The target is the DUF6894 domain-containing protein from the Rhizobium/Agrobacterium group.

Target sequence, numbered from its first residue: MTRYFFQIRRGGVTITDEEGDEFDSIDEAHANAIRAVRELLAARIKNGAMILDEHMEIRDETGALVVAVSFHDVIKRHLGR

Starting nanobody, numbered straight along the chain rather than by an antibody scheme: EVQLVESGGGLVQAGGSLGLSCSASGLNSSLGKYGWYRQAPGKQREFVARIGTRGSTDYADTVKGRFTISRDNAKNTVYLQMNSLKPEDTAVYYCSSRRLPLPEYWGQGTLVTVSS

Predicted starting complex, target first:
Amino acid sequence: MTRYFFQIRRGGVTITDEEGDEFDSIDEAHANAIRAVRELLAARIKNGAMILDEHMEIRDETGALVVAVSFHDVIKRHLGR
Amino acid sequence: EVQLVESGGGLVQAGGSLGLSCSASGLNSSLGKYGWYRQAPGKQREFVARIGTRGSTDYADTVKGRFTISRDNAKNTVYLQMNSLKPEDTAVYYCSSRRLPLPEYWGQGTLVTVSS
């Protein structure tokens, strides 16, 4: 298993993950991040909150950015054209 | 709106065993991390055990080999099996869950008293 760190970036503000979580692959970590973003978006809609342009960044143990998940891109996949 | 409710606390004699459970509502396993912490009277809250999304575990040195954290995702429940209890284990035990990287949600705590 490899440890990945999940952080949210909103403009110039970053909400960090100092603990991380272990996954068998980056593909699993990425899928987990997408699921997490969907849940956060659902909660914001349920509470009447604005959906802002945010990204969930997945970083490795060296601090390198491996992949980013855009909140706007995730919600777009659930919108009709 | 995440709620965590601990149960299973009580009075137990030293050397005994006790199982705690923590029921979560409004969470799912996508961020998946759960933890147990404890706070003894007059002391700061301390880490006890943690279980990750894929089931990896981590324990405080003071409880290794005596306590076991586990999870049942079908029931949204996290467990702490406490064996070989000592009076030093007396504390209010708190369940936590974290939707990364947001602040942790906390339960109300359950009191464990270990008598000598």

Every structure and every binding outcome here is computed; none has been measured.

Trial 1 brings two edits in CDR3, the binder's third loop: R99D and P101L. In the starting design, which is our first baseline, binder Arg99 forms a salt bridge with the target's Glu39, and binder Pro101 packs against Phe6, Ile8 and Asp17. The pair is inferior by the score, so the baseline stays. The model doesn't settle on a trustworthy pose, so no new contacts can be read. One likely factor is charge: an aspartate at 99 can't pair with Glu39 as the arginine did.

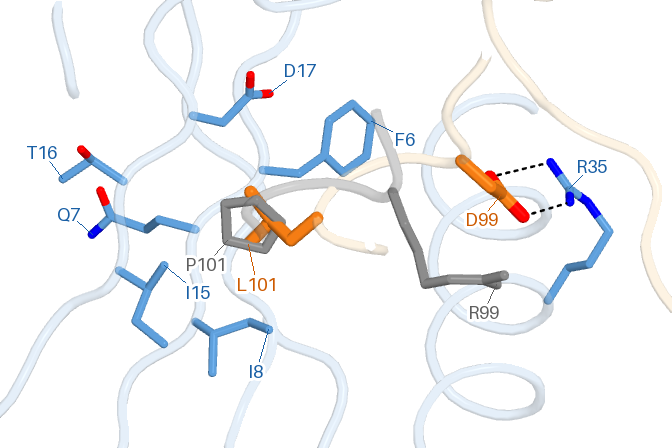
Close-up of R99D and P101L, with the old side chains gray, the new ones orange and the target's residues, among them Phe6, Ile8, Asp17 and Arg35, blue. In every panel, a dashed line is a polar contact in that particular model; a bond that most other predictions lack is treated as absent in the text.

Trial 2 starts from the same baseline and carries R54N, in CDR2, and L100Y, in CDR3. Arg54 lies over the target's Met1 and Phe23 and forms salt bridges with Asp24 and Glu28. Leu100 packs on Phe6 and Asp17. With both edits in place, predicted binding is weaker, and the baseline is kept. Again the pose is too uncertain to show what replaces those contacts. Asparagine has no charge to offer the two acids, which may be part of the loss; the tyrosine's share is unknown.

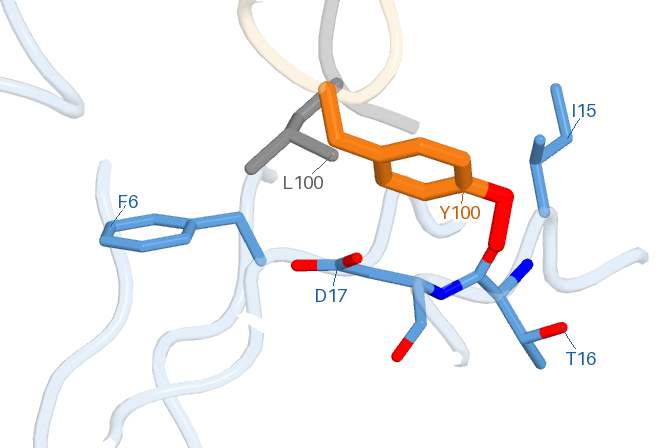
Close-up of L100Y, with the target's Phe6, Ile15, Thr16 and Asp17.

Trial 3 pairs S30E, in CDR1, with R98L, in CDR3. Neither Ser30 nor Arg98 has a steady contact with the target in the baseline. The calculation finds almost nothing between the new design and the old, and the baseline doesn't move. Glu30 only grazes the target's Asn32, and Leu98 only grazes Glu19. Meanwhile the neighboring binder residue Asn28 loses its hydrogen bond to Glu39 and its packing there. Little is gained and little is given up, which fits a level result.

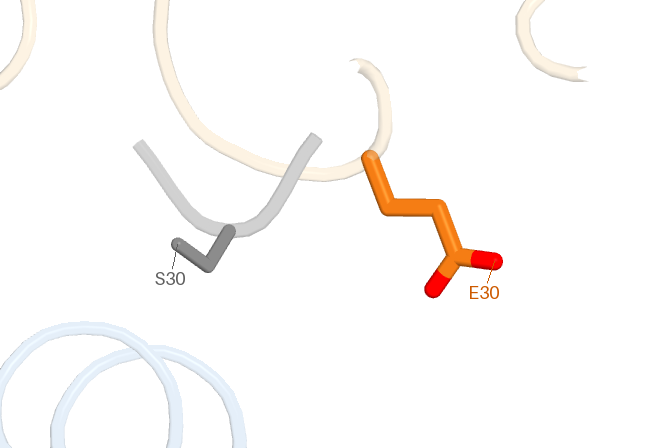
Close-up of S30E, with the old binder laid onto the new pose and no target residue close enough to be drawn.

Trial 4 returns to two of these positions with S30P and R99L. Remember what they do in the baseline: Ser30 has no steady contact, and Arg99 holds the salt bridge to Glu39. This pair is predicted to improve binding, and the design becomes the new baseline. Pro30 now packs on the target's Arg35, and Leu99 lies against Arg35 and Ala36 on the same helix. A salt bridge is traded for nonpolar packing, which seems to suit this stretch of helix, though the two edits can't be credited separately.

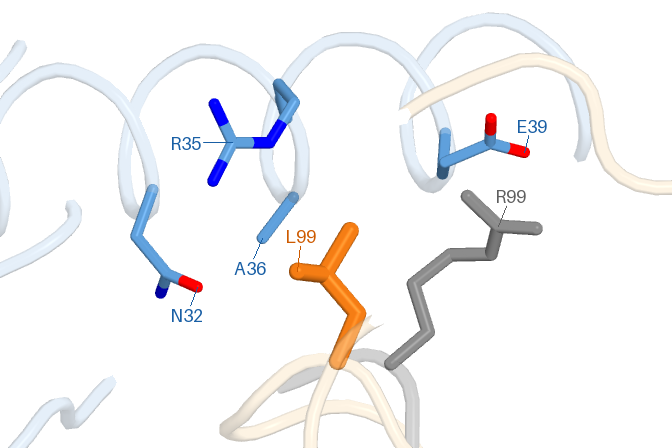
Close-up of R99L, with the old binder laid onto the new pose, near the target's Asn32, Arg35, Ala36 and Glu39.

Trial 5 makes three edits to that design: G52F in CDR2, and L100A and P101A in CDR3. Gly52 just brushes the target's Asp21. Leu100 packs on Phe6, Asp17, Gly20 and Asp21, while Pro101 packs on Phe6, Ile8, Ile15 and Met56. The triple edit is favored by the calculation and is carried forward as the baseline. Phe52 now covers Arg3 and Asp21. Ala100 keeps to Phe6 and Met56, and Ala101 packs on Ile15 and Asp17 while its backbone hydrogen-bonds with the backbone of Phe6. Elsewhere, binder Tyr37 gains a hydrogen bond to Glu19, Ser56 gains one to Glu22, and the backbone of Leu99 gains one to Asn32. Perhaps the small alanines let the loop sit closer while the phenylalanine adds surface, but the trial doesn't separate these effects.

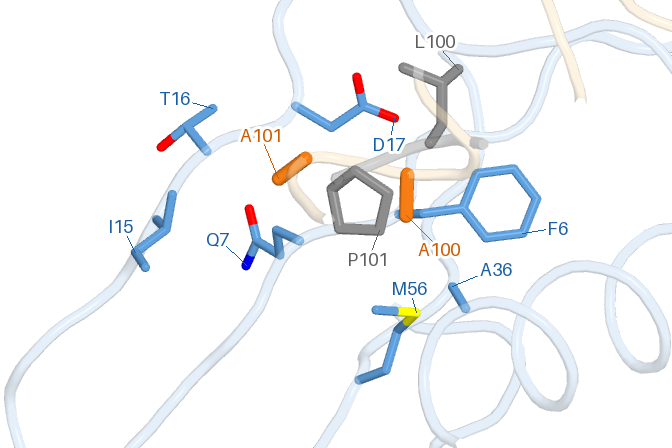
Close-up of L100A and P101A, with target residues including Phe6, Ile15, Asp17 and Met56.

Trial 6 combines L31F, in CDR1, with L99Q, in CDR3. Leu31 has no steady contact in the baseline; Leu99 packs on Ala36 and hydrogen-bonds to Asn32 through its backbone. By the score, this version is inferior, and the baseline holds. Phe31 does find Arg35 to pack on, and Gln99 still touches Ala36, but the hydrogen bond to Asn32 is gone. A polar glutamine is probably a poorer match for Ala36 than leucine, and the new aromatic contact doesn't make up the difference.

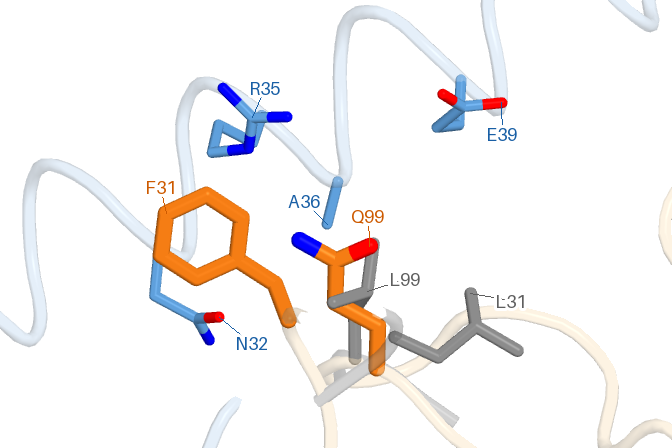
Close-up of L31F and L99Q, with the target's Asn32, Arg35, Ala36 and Glu39.

Trial 7 has K33R in CDR1 and E104R in CDR3. Lys33 forms salt bridges with Asp17 and Glu19, packs on Glu19 and Asp21, and hydrogen-bonds to the backbone of Gly20. Glu104 has no steady contact. The two edits are predicted to stabilize the complex, so we have a new baseline. Arg33 keeps both salt bridges and the hydrogen bond, and Arg104 adds a salt bridge to Glu19. Phe52 also reaches Glu22, and binder Asp58 pairs with the target's Arg3. There are costs: Arg98 loses its salt bridge to Glu19, and two backbone hydrogen bonds, from Leu99 and Ala101, disappear. On balance, more positive charge facing these acids is the plausible reason.

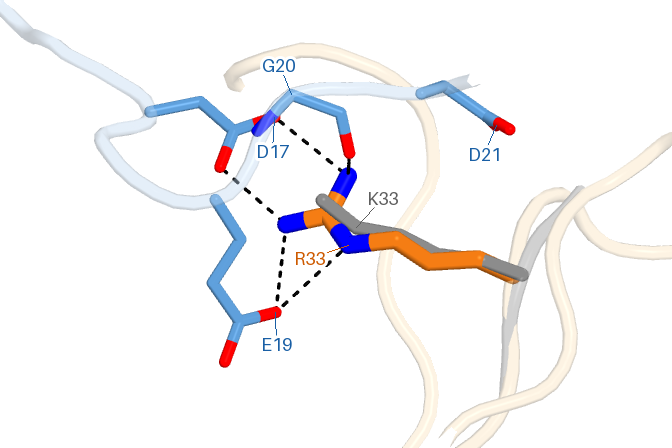
Close-up of K33R, with the target's Asp17, Glu19, Gly20 and Asp21.

Trial 8 tests R33E together with A100G. In the baseline, Arg33 has the acid contacts just described, and Ala100 packs on Phe6 and Met56. The result is disfavored by the calculation, and by a wide margin; the baseline stays. Glu33 now sits near Glu19, like charge against like, with only a backbone hydrogen bond to Asp21. Gly100 scarcely meets Phe6 and Asp17. Tyr37 and Asp58 lose their bonds as well. The charge reversal offers a ready explanation, but glycine's lost packing may contribute.

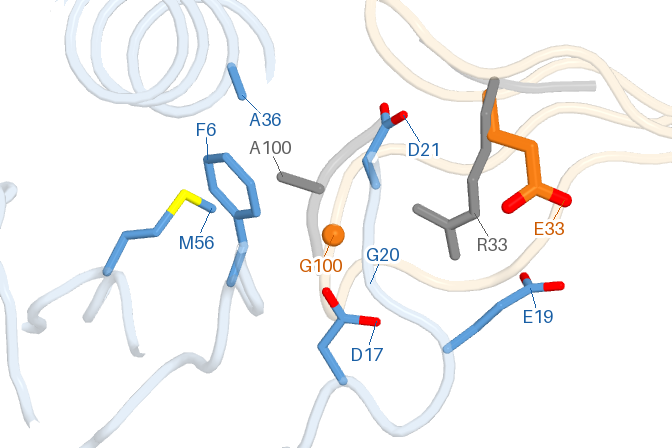
Close-up of R33E and A100G, with target residues including Phe6, Glu19, Asp21 and Met56.

Trial 9 consists of S29K, in CDR1, and D58L, in CDR2. Ser29 lightly touches the target's Glu39, and Asp58 forms the salt bridge with Arg3. The score hardly separates this design from the baseline, which therefore remains. Lys29 gains a salt bridge with Glu39, while Leu58 gives up the one with Arg3 and merely skims it. One charge pair appears as another goes, so the two changes may roughly cancel.

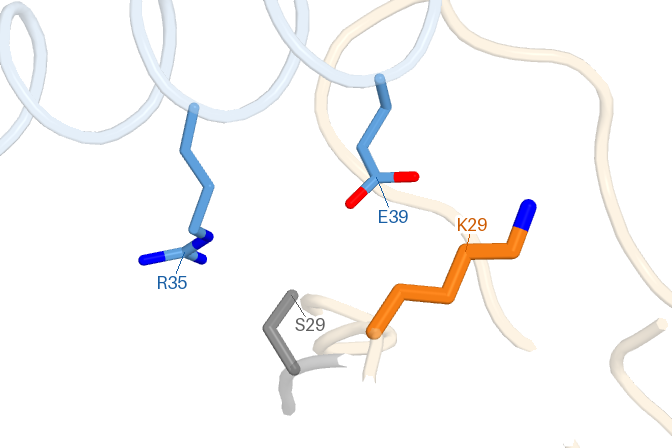
Close-up of S29K, with the target's Arg35 and Glu39.

Trial 10 makes three edits: R33Y, T53H and R104Y. Arg33 and Arg104 both pair with Glu19 in the baseline, and Arg33 with Asp17 too. Thr53 hydrogen-bonds to Asp21 through both backbone and side chain, and packs on Phe23. Predicted binding is much weaker, and the baseline is untouched. Tyr33 keeps a hydrogen bond and packing at Glu19, His53 keeps the backbone bond and the Phe23 contact, and Tyr104 has no steady contact. Arg98 regains a salt bridge with Glu19, evidently not enough. Two arginines facing acids are lost together, a likely cause of much of the drop.

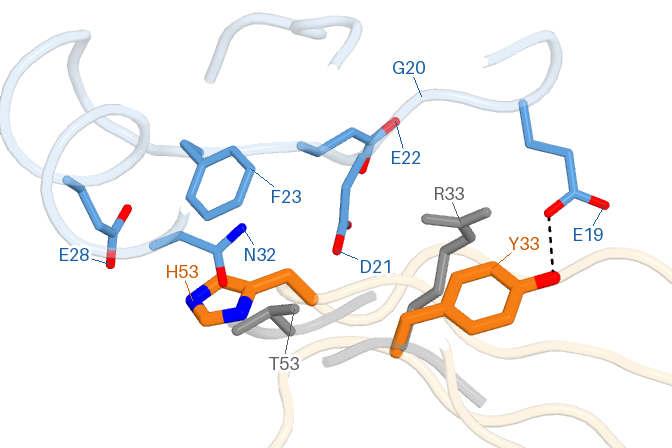
Close-up of R33Y and T53H, with target residues including Glu19, Asp21, Glu22 and Phe23.

Trial 11 also has three: R33K, F52A and A101V. Phe52 packs on Arg3, Asp21 and Glu22 in the baseline, and Ala101 on Phe6, Gln7 and Ile8. This set is predicted to impair binding severely, so nothing is carried forward. Lys33 keeps its salt bridge to Glu19 but not the one to Asp17. Ala52 has only faint contact with Asp21 and Glu22, and Val101 shifts to Ile8 and Asp17. The bonds from Tyr37 and Asp58 go too. The shrunken side chain at 52 is one plausible culprit among three.

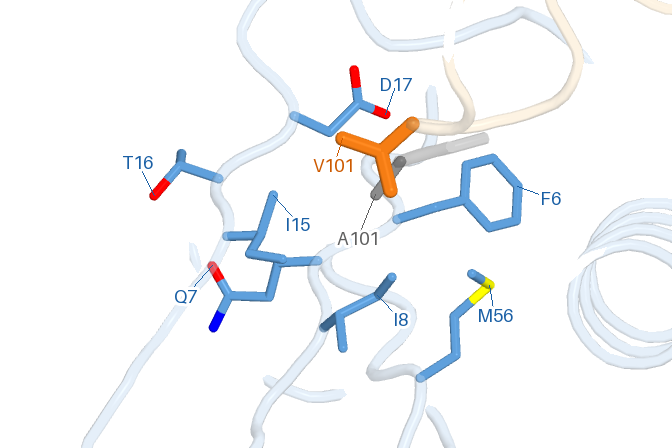
Close-up of A101V, with target residues including Phe6, Ile8, Asp17 and Met56.

Trial 12 brings G32D, in CDR1, and R54Y, in CDR2. Gly32 is at the edge of contact with Asp21. Arg54 packs on Met1 and Phe23 and forms a salt bridge with Glu28. The pair is far inferior by the score, and the baseline survives. Yet Asp32 gains a salt bridge with the target's Arg35, and Tyr54 still packs on Met1 and Phe23, adding contact and a hydrogen bond at Glu28. The lost charge pair may matter, but these contacts don't explain so large a fall.

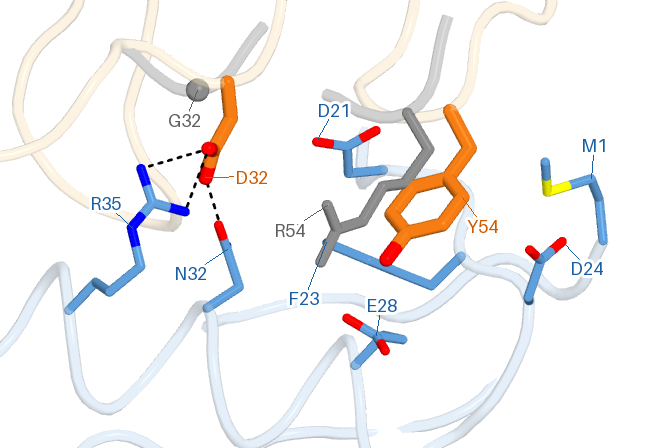
Close-up of G32D and R54Y, with target residues including Met1, Phe23, Glu28 and Arg35.

Trial 13 makes two conservative edits, D58E and L102V. Asp58 pairs with Arg3, and Leu102, in CDR3, packs on the target's Ala36 and Leu40. The calculation disfavors the combination, and the baseline is retained. Glu58 preserves the salt bridge, but Val102 leaves the helix and packs on Ile15 instead. Leu99 also loses its contact with Arg35. The shorter valine probably fills the space by the helix less well, though D58E can't be cleared of blame.

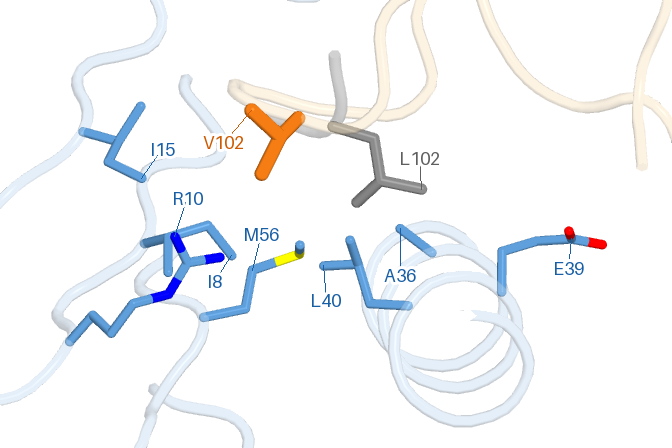
Close-up of L102V, with target residues including Ile15, Ala36 and Leu40.

Trial 14 puts R33K alongside F52R. Arg33 and Phe52 have their baseline roles: the first among the acids, the second across Arg3, Asp21 and Glu22. The edits are predicted to destabilize the complex strongly, and the baseline stands. Lys33 retains nearly all of arginine's contacts. Arg52 hydrogen-bonds to the backbone of Glu19 and Gly20, but it also places positive charge near Arg3, and Asp58 loses its salt bridge there. That repulsion is a reasonable suspect.

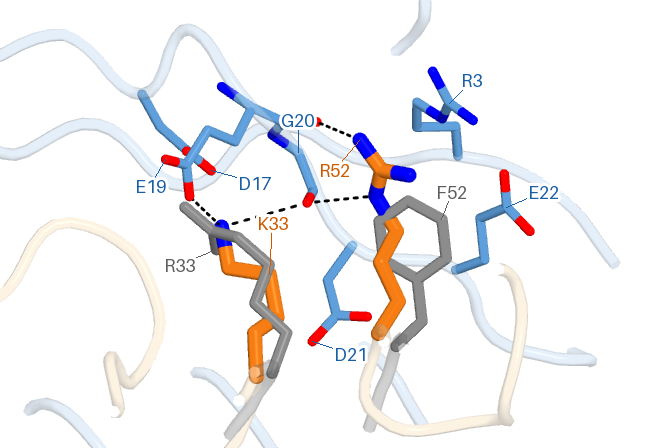
Close-up of R33K and F52R, with target residues including Arg3, Glu19, Asp21 and Glu22.

Trial 15 offers T53S and L99R. Thr53 has its hydrogen bonds to Asp21 and its packing on Phe23; Leu99 lies on Arg35 and Ala36. Predicted binding is weaker, and the baseline remains in place. Ser53 keeps the hydrogen bonds but loses Phe23. Arg99 gains a salt bridge with Glu39 and hydrogen bonds to Asn32, yet it sits close to Arg35, a like charge. That closeness, along with the lost Phe23 packing, may outweigh the new polar contacts.

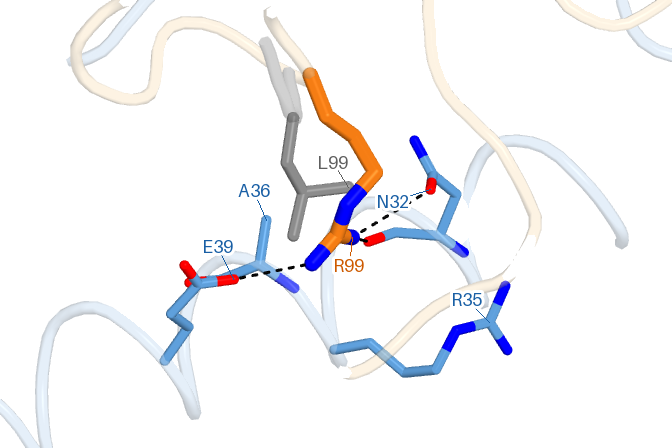
Close-up of L99R, with the target's Asn32, Arg35, Ala36 and Glu39.

Trial 16 joins F52V to T53N, neighbors in CDR2. Phe52 spans Arg3, Asp21 and Glu22, and Thr53 binds Asp21 and packs on Phe23. The change is heavily disfavored by the calculation, so the baseline is unchanged. Val52 reaches only Glu22, and Asn53 barely meets Asp21. Arg54 slips off Phe23, and Asp58 loses Arg3. The smaller side chain at 52 and the missing bonds at 53 both fit the loss.

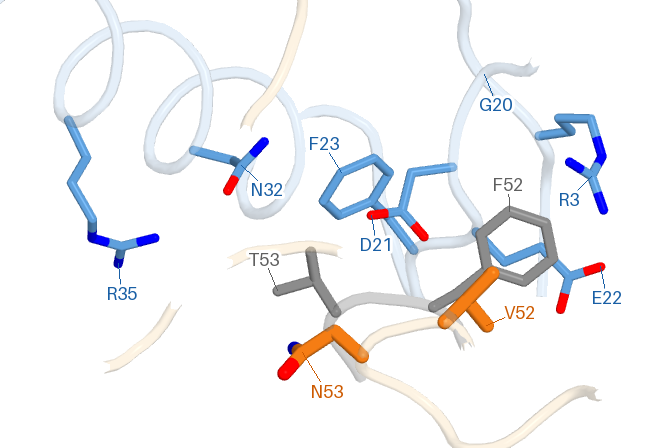
Close-up of F52V and T53N, with target residues including Arg3, Asp21, Glu22 and Phe23.

The best design overall is therefore the one from trial 7, predicted to bind far more strongly than the start. It carries S30P, K33R, G52F, R99L, L100A, P101A and E104R.

Final nanobody sequence: EVQLVESGGGLVQAGGSLGLSCSASGLNSPLGRYGWYRQAPGKQREFVARIFTRGSTDYADTVKGRFTISRDNAKNTVYLQMNSLKPEDTAVYYCSSRLAALPRYWGQGTLVTVSS

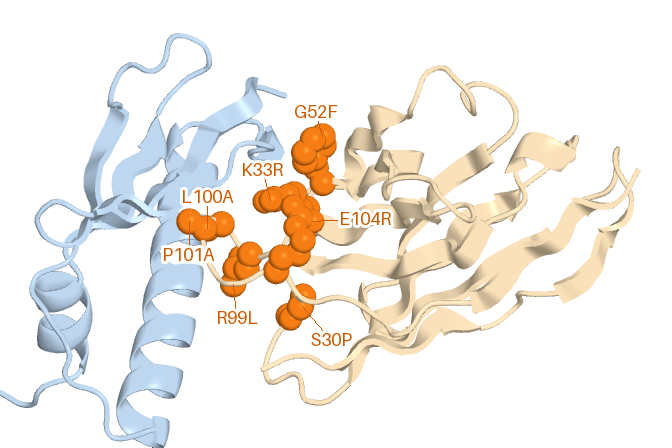
The whole final complex, target pale blue and binder pale orange, with the side chains that differ from the start as orange spheres.

So what does this target want from a binder? The predictions favor positive charge facing the acids Asp17 and Glu19. Arginine at 33 is the best supported choice: glutamate, tyrosine and lysine all come with large losses there, though always beside other edits. Arginine at 104 adds to the same patch, and arginine at 54 suits Glu28 while covering Met1 and Phe23.

Position 52 favors a broad aromatic; alanine, valine and arginine all accompany steep falls. Next to it, threonine at 53 both bonds to Asp21 and packs on Phe23, and no replacement tried does better. Against the helix, leucine is favored at 99 over arginine and glutamine, and leucine at 102 looks better than valine. Alanines at 100 and 101 suit the surface around Phe6, although they arrived together with Phe52.

Position 58 is less clear. Its acid pairs with Arg3, but leucine there, alongside a new lysine at 29, comes out about even. What to avoid, on these predictions, is negative charge beside Glu19, extra positive charge beside Arg3 or Arg35, and trimming the side chains that cover the surface. A new salt bridge alone is no guarantee: several appear in designs that fare worse.